A surface that mixes charge with exposed nonpolar groups poses a chemical problem: a binder must cover the greasy patches without stranding the neighboring charges away from water. The target here, a putative RNA-binding Zn ribbon-like protein from Actinomycetes, offers such a site, with glutamates and aspartates scattered among hydrophobic residues on helices and loops. All structures and binding effects below are computed, not measured, and may be mistaken.

Target sequence: MSTPQQLAVVADFLNTLDLRSYVRHGRRHHGGDALITPGDLTRWLVEHHLINHRSRAHLNDLELGQELREALRVAMRLRAGDGVPGPDLFEVNGALERLPLRVACDSDGTPGLVPEADGVPGALALVAAAAVRAQWSGSWARLKECAAEDCRWVFYDSSRNGGGRWCSMEACGNRDKIRTYRARQAA

The starting design is a helical minibinder of 68 residues: RRRRRLKRRLRRLRFQYRVRKRFLAFLRRKLADSDGENAEEIREVIAVIKKLIKETSEEIEEVKEELQ

The predicted pose of the binder on its target:
């Protein structure tokens, strides 16, 4: 799996949770969770080639996936300075401890990260490993949660200096600036 | 040492509680939009998640008392 594919898998995984709740064109967007049943998680993992079609997620696996998803979102907030370092760091590492990885070589002598567990927990560990590889390549810093409180969509910041804060300036950036202005006026 | 372990355990439990509560809220919204076979599967998951939330809440209270 290439580095762009690793980042895409992580972004796709994180965006299985849709927190968008803003109003657009007179309609309120209501978010959702694409991973509602163990079957949903199984299909997602199969579609992303992380498990074979014989593996099945159980409810414990679904919860583990939801915890990994939240942990990685908290990690992005910590990087952005939006979190509390001690308490949030314990949350992230507490979740990651349940998805252990080990070093192993392939048949070409190339060392890599492999999961300790088989099946669905192993596939979830591969998602965590993809985030690690994204960090090693420098691209993790570009994967961001939209700064708009009513959005939080995970996007890739393709800006020149890596300073992008919103998944869309026209939709989310302007809305967030208006909210911030009103908060200052109310103080 | 024991106090630090309890605080870490409490943080873990609160994290689990937050994730489970959010999941339950989405399940309830999905149930309102579902029918037939999908609704029954969602109800089964809701029942399990409610039980886990209760157990987590009880464990949180136990750890909080030990920290006093």
């Amino acid at each position: 799996m290439s580095t762009p594919q690793q980042l895409a898998v992580v972004a796709d995984f994180l965006n299985t949770l849709d927190l968008r709740s803003y109003v657009r064109h007179g309609r309120r967007h209501h978010g959702g969770d694409a991973l509602i049943t163990p079957g949903d998680l199984t299909r997602w993992l199969v579609e992303h080639h992380l498990i074979n079609h014989r593996s099945r997620a159980h409810l414990n696996d679904l919860e583990l996936g939801q915890e990994l998803r939240e942990a990685l979102r908290v990690a992005m907030r910590l990087r952005a300075g939006d979190g509390v370092p001690g308490p949030d760091l314990f949350e992230v590492n507490g979740a990651l401890e349940r998805l252990p990885l080990r070093v192993a070589c392939d048949s070409d002598g190339t060392p890599g990260l492999v999961p300790e567990a088989d099946g669905v927990p192993g596939a979830l560990a591969l998602v965590a490993a993809a985030a690690v590889r994204a960090q090693w390549s420098g691209s993790w810093a570009r994967l961001k949660e939209c700064a708009a409180e009513d959005c939080r969509w995970v996007f890739y910041d393709s800006s020149r200096n890596g300073g992008g804060r919103w998944c869309s300036m026209e939709a989310c950036g302007n809305r967030d600036k208006i909210r911030t202005y009103r908060a200052r006026q109310a103080a | 040492r024991r106090r630090r372990r309890l605080k870490r355990r409490l943080r873990r439990l609160r994290f689990q509680y937050r994730v489970r509560k959010r999941f339950l809220a989405f399940l309830r919204r999905k149930l309102a939009d579902s029918d037939g076979e999908n609704a029954e599967e969602i109800r089964e998951v809701i029942a399990v998640i409610k039980k886990l939330i209760k157990e987590t809440s009880e464990e949180i209270e136990e750890v909080k008392e030990e920290l006093q």

Each variant is made from, and compared with, the reference, meaning the best design so far. Mutations are always in the binder.

## Variant 1: R12L/R22A

R12L/R22A scores far below the starting design. In the binder's first helix, R12 sits near the like charge of target R98, while R22 packs against target L17 and forms a salt bridge with E70. The variant has no reliable modelled pose. Removing a repulsion should help, so the lost salt bridge is the likelier cause, though the mutations are not tested separately.

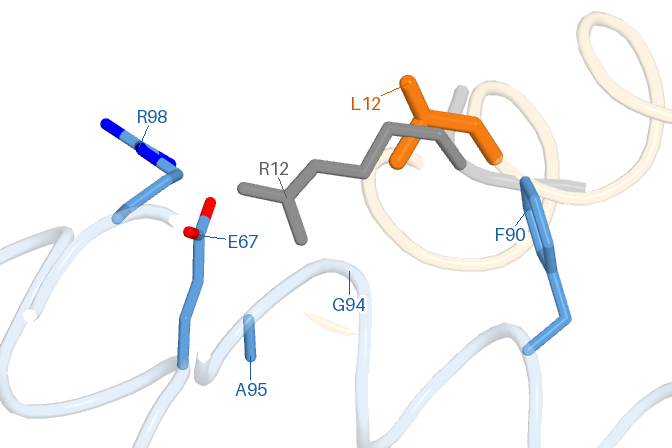
R12L near target E67, F90, G94, A95 and R98, with the old side chain in gray, the new one in orange and target residues in blue. These views use one predicted model apiece and draw its polar contacts as dashes; the text counts only contacts that most of the models share.

## Variant 2: R29Q

The predicted effect of R29Q is neutral. Binder R29, in the first helix, donates a hydrogen bond to the backbone of target G31, whereas glutamine makes no lasting contact. That bond apparently adds little, perhaps because water serves the backbone about as well. The reference keeps R29.

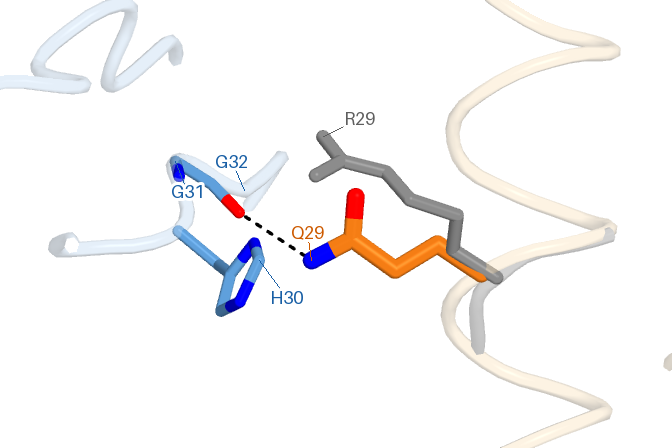
R29Q beside target H30, G31 and G32.

## Variant 3: F23N/I42F

F23N/I42F is a poorer predicted binder, and it is not kept. Binder F23 lies against target I36, L62 and Q66, while I42, in the second helix, has no persistent target contact. The variant cannot be placed with confidence. A small, polar asparagine probably leaves the nonpolar patch uncovered, although added bulk at 42 could also interfere.

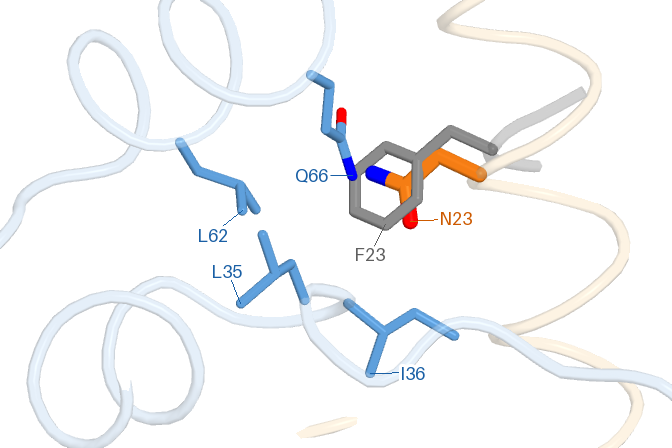
F23N with target L35, I36, L62 and Q66.

## Variant 4: V45Y/I49D

With V45Y/I49D, the modelled interface deteriorates sharply. Both positions are in the binder's second helix, where V45 only grazes target I36 and L59, and I49 makes no regular contact. No dependable pose emerges, and such sparse contacts do not explain the loss. Tyrosine may be too large, or aspartate unwelcome near an acidic surface.

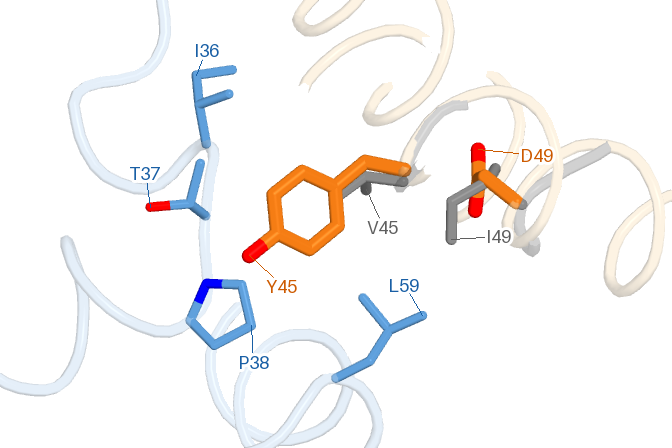
V45Y/I49D laid onto the reference pose, with target I36, T37, P38 and L59.

## Variant 5: F15M/L27N

F15M/L27N underperforms heavily in silico. Binder F15 spreads across target E67, E70, A71, E91 and A95, and L27, farther along the same helix, rests on target I36. The variant's placement is uncertain. Flexible methionine lacks the flat face of a ring and asparagine is polar, so packing may suffer at either end.

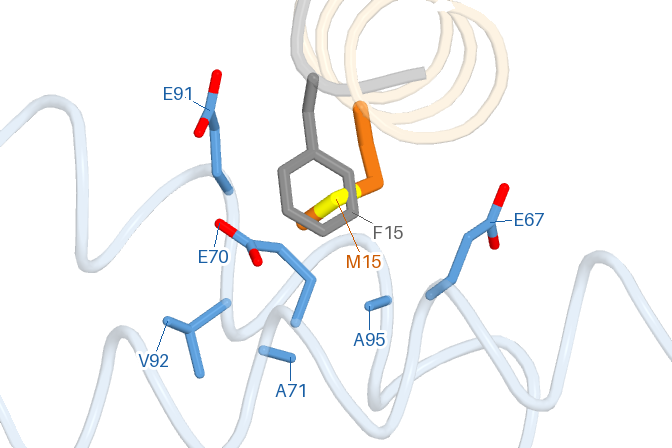
F15M among target E67, E70, A71, E91, V92 and A95.

## Variant 6: R20K/R22W

The predicted effect of R20K/R22W is strongly negative. In the reference, binder R20 pairs with target E63, and R22 with target E70. The variant yields no trustworthy pose. Tryptophan cannot form a salt bridge, and lysine, though still positive, is shorter than arginine and has fewer hydrogen-bond donors. Either substitution could be responsible.

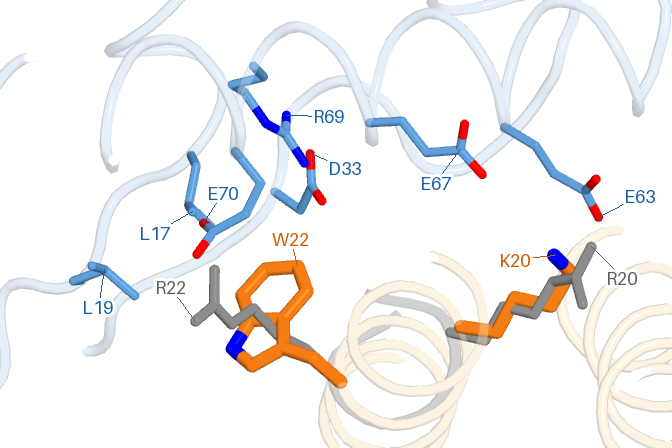
R20K/R22W with target L17, L19, D33, E63, E67, R69 and E70.

## Variant 7: R20K/E41R

R20K/E41R scores well below the reference. Besides altering the partner of target E63, it reverses the charge of binder E41, which lies against target T37 from the second helix. How the variant would sit is unclear. R20K now appears in two large losses, suggesting a preference for arginine, but a second mutation confounds each.

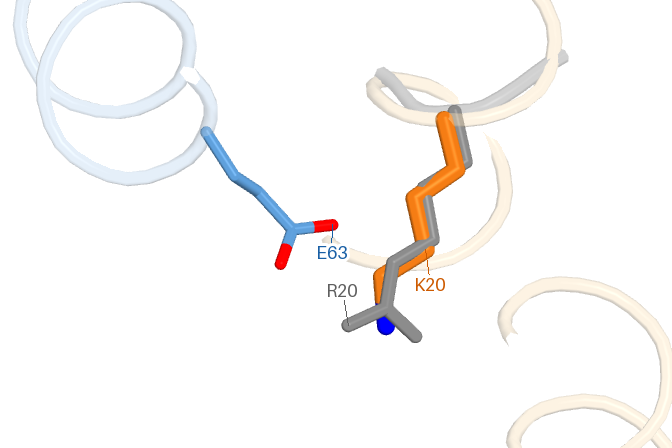
R20K in the variant laid onto the reference pose, with target E63.

## Variant 8: R18K/R22Y

R18K/R22Y is a much poorer predicted binder. Binder R18 forms salt bridges with target E70 and E91, and R22 shares E70, so both mutations disturb the same charged cluster. No convincing pose results. Alanine, tryptophan and tyrosine at 22 have each accompanied a large drop, pointing to that arginine's importance without proving it. The starting design is still the reference.

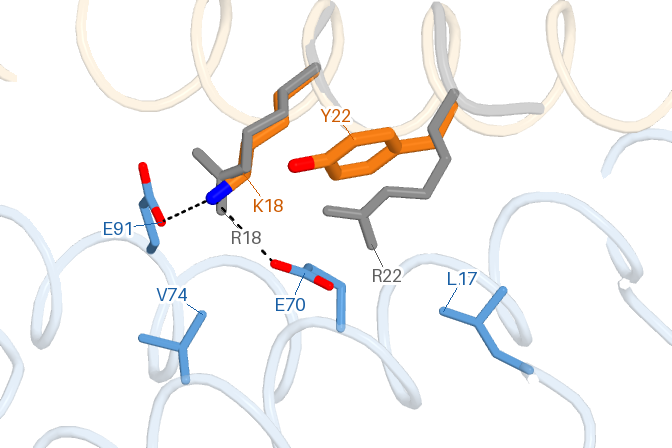
R18K/R22Y near target L17, E70, V74 and E91.

## Variant 9: N38Y

With N38Y, the modelled interface improves greatly. Binder N38, in the second helix, has no stable target contact, but tyrosine packs against target T37 and D40 and hydrogen-bonds to D40. A ring tipped with a hydroxyl suits such a mixed surface, plausibly supplying both coverage and a polar partner.

Binder K30 and I42 also settle against target I36, while R22 loses its packing on target L17. As the only mutation, N38Y earns the credit, and this variant becomes the reference.

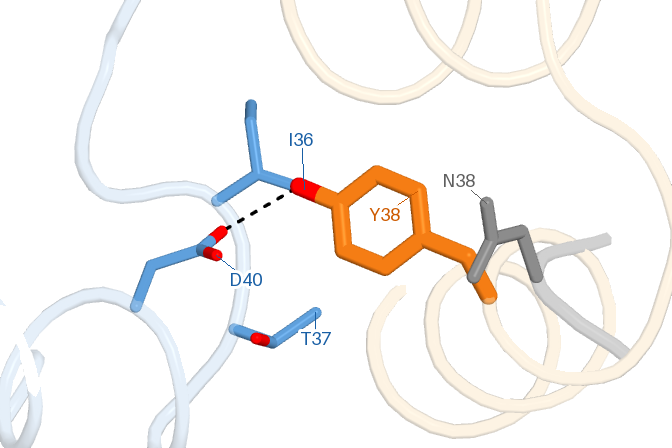
N38Y with target I36, T37 and D40.

## Variant 10: K30M/V45S

K30M/V45S scores far below the new reference. Binder K30 now leans on target I36, and V45 brushes target I36, P38 and L59. The variant lacks a well-defined pose. Methionine keeps a long nonpolar chain but drops the charge, while serine removes hydrophobic surface and favors helices only weakly. The contacts cannot tell these explanations apart.

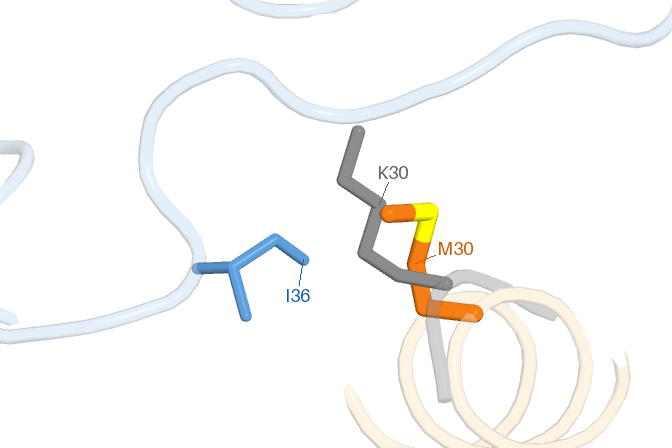
K30M beside target I36.

## Variant 11: Q16R/K30E

In silico, Q16R/K30E underperforms by a wide margin. Binder Q16, in the first helix, lightly touches target E67 and R98, and K30 packs on target I36. The variant's binding geometry is unresolved. Arginine at 16 could be repelled by target R98, and glutamate at 30 brings negative charge toward an acidic site.

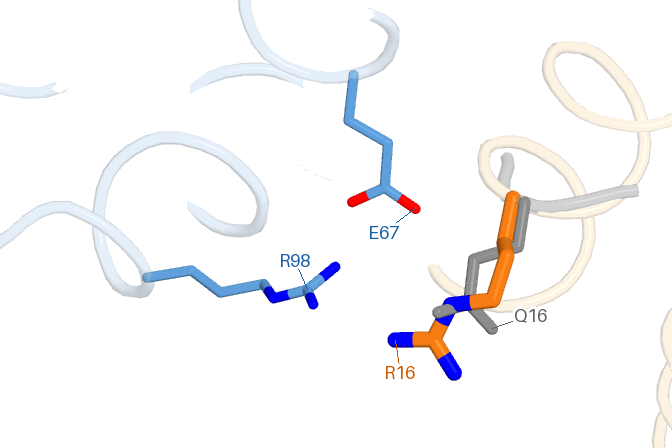
Q16R with target E67 and R98.

## Variant 12: R18L/F26I

R18L/F26I is a better predicted binder and becomes the reference. Binder position 18 trades salt bridges with target E70 and E91 for packing on P87. At 26, isoleucine keeps the phenylalanine's contacts with target G32 and D33 but no longer reaches L17 or L19.

Elsewhere, binder R11 gains salt bridges to target D88 and E91, F15 shifts from target A95 to P87, and R29 releases target G31. R11 may be compensating for R18, though neither mutation can be credited alone. Since the charge at 18 is dispensable here, R22Y looks the likelier culprit in variant 8.

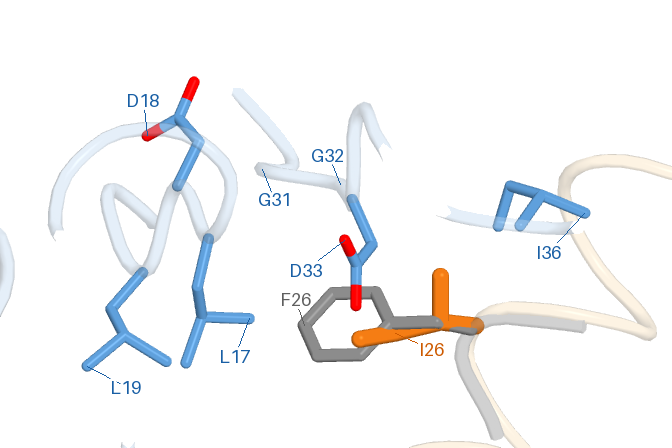
F26I with target L17, D18, L19, G31, G32, D33 and I36.

## Variant 13: F23T/L27K

F23T/L27K has a large negative predicted effect. Binder F23 and L27, a helical turn apart, together cover target I36, with F23 also reaching L62 and Q66. The variant finds no credible pose. As with the earlier asparagines at these positions, polar replacements probably make a poor cover for this hydrophobic patch.

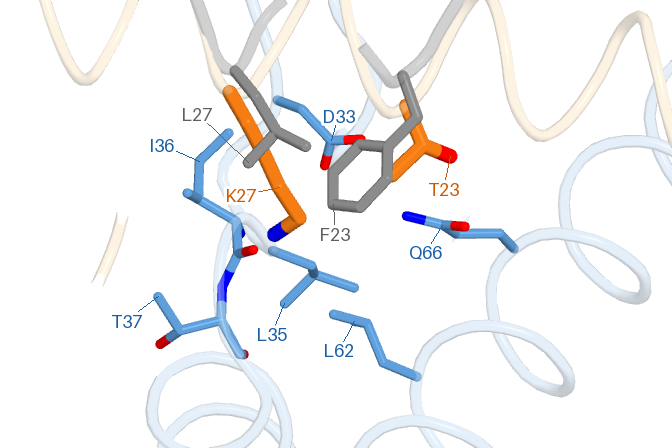
F23T/L27K laid onto the reference pose, with target D33, L35, I36, T37, L62 and Q66.

## Variant 14: F15R/V45I

The modelled interface deteriorates severely with F15R/V45I. Binder F15 packs against target E67, E70, P87 and E91, while V45 skims target I36, T37, P38 and L59. The variant's pose is unreliable. Arginine might seem ideal among glutamates, yet this result and the earlier methionine suggest that the ring's shape matters more. However, every change at 45 has also accompanied a large loss, so even isoleucine could contribute.

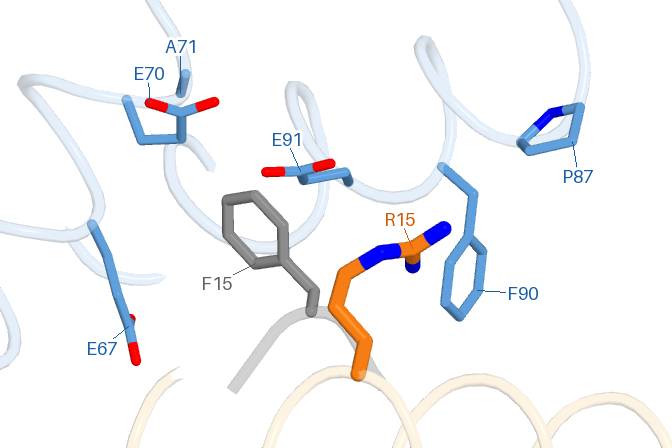
F15R among target E67, E70, A71, P87, F90 and E91.

## Variant 15: R12F/I49K

R12F/I49K outperforms the reference in silico and replaces it. Binder R12 packs on target F90 in the reference, whereas phenylalanine lies against target G94, A95 and R98. The small glycine and alanine leave room for a ring, which also removes a positive charge near R98. Binder I49 hardly reaches target E63, but lysine forms a salt bridge with it and a hydrogen bond to Q66.

Binder Q16 gains a hydrogen bond to target E67, F23 adds target D33, and V45 packs on target L59, while L18 leaves target P87. Either mutation may drive the gain. The new salt bridge also fits the suspicion that aspartate at 49 is repelled.

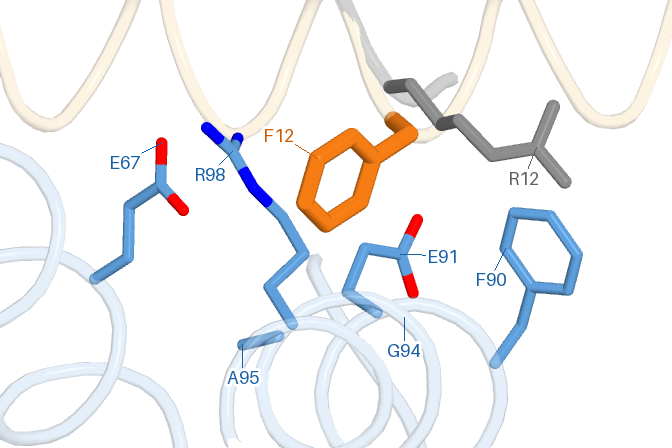
R12F with target E67, F90, E91, G94, A95 and R98.

## Variant 16: R11H

R11H scores level with the reference and is not adopted. Binder R11 forms salt bridges with target D88 and E91 and packs on F90. Histidine keeps F90 and adds P87 but loses the salt bridges, while binder F15 moves from target P87 to A71. Ring packing may offset the missing charge, or these salt bridges may contribute little.

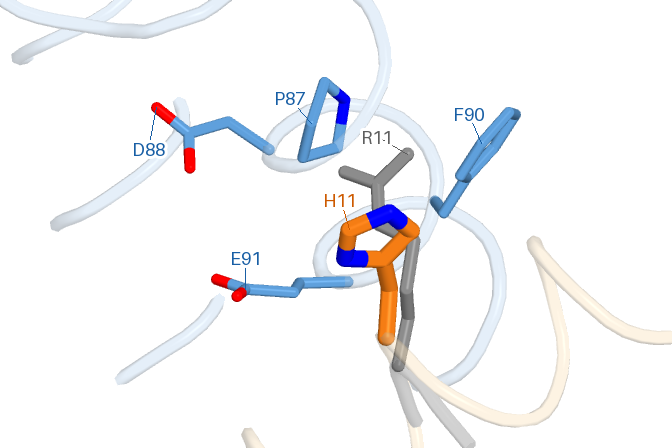
R11H beside target P87, D88, F90 and E91.

## What the target asks of a binder

The best design is variant 15, which carries R12F/R18L/F26I/N38Y/I49K. It is a far better predicted binder than the start, with a confidently modelled interface.

Final sequence: RRRRRLKRRLRFLRFQYLVRKRFLAILRRKLADSDGEYAEEIREVIAVKKKLIKETSEEIEEVKEELQ

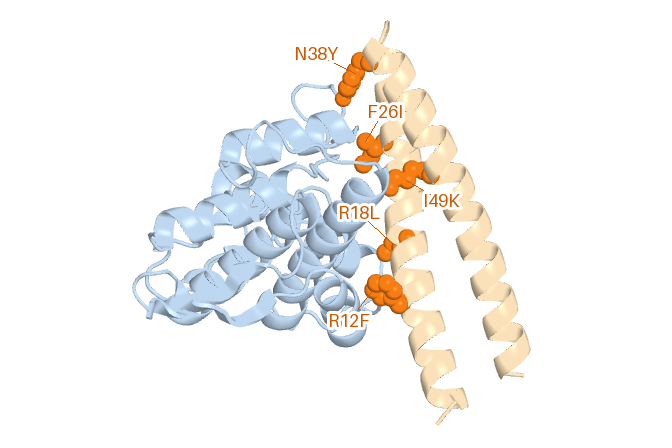
The whole final complex, with the target in pale blue, the binder in pale orange and side chains that differ from the start as orange spheres.

The predictions favor rings and nonpolar side chains along the binder's first helix: phenylalanine at 12 over target G94 and A95, phenylalanine at 15 between the target's glutamates and P87, and F23 with L27 over target I36. On the second helix, the clearest evidence supports tyrosine at 38, packing on target T37 and hydrogen-bonding to D40, while binder V45 and V48 cover target L59.

Around this packing, they favor positive charges that reach the target's acids: binder R20 and K49 for E63, and R22 for E70. Binder K30 is best retained against target I36, and Q16 as a partner for target E67. Arginine appears optional at binder positions 11, 18 and 29.

The predictions argue against polar residues at binder positions 23 and 27, losing the ring at 15, replacing R20, R22 or V45, and placing acids at 30 or 49. These cautions all come from paired mutations, so each is less certain than the predicted benefit of N38Y.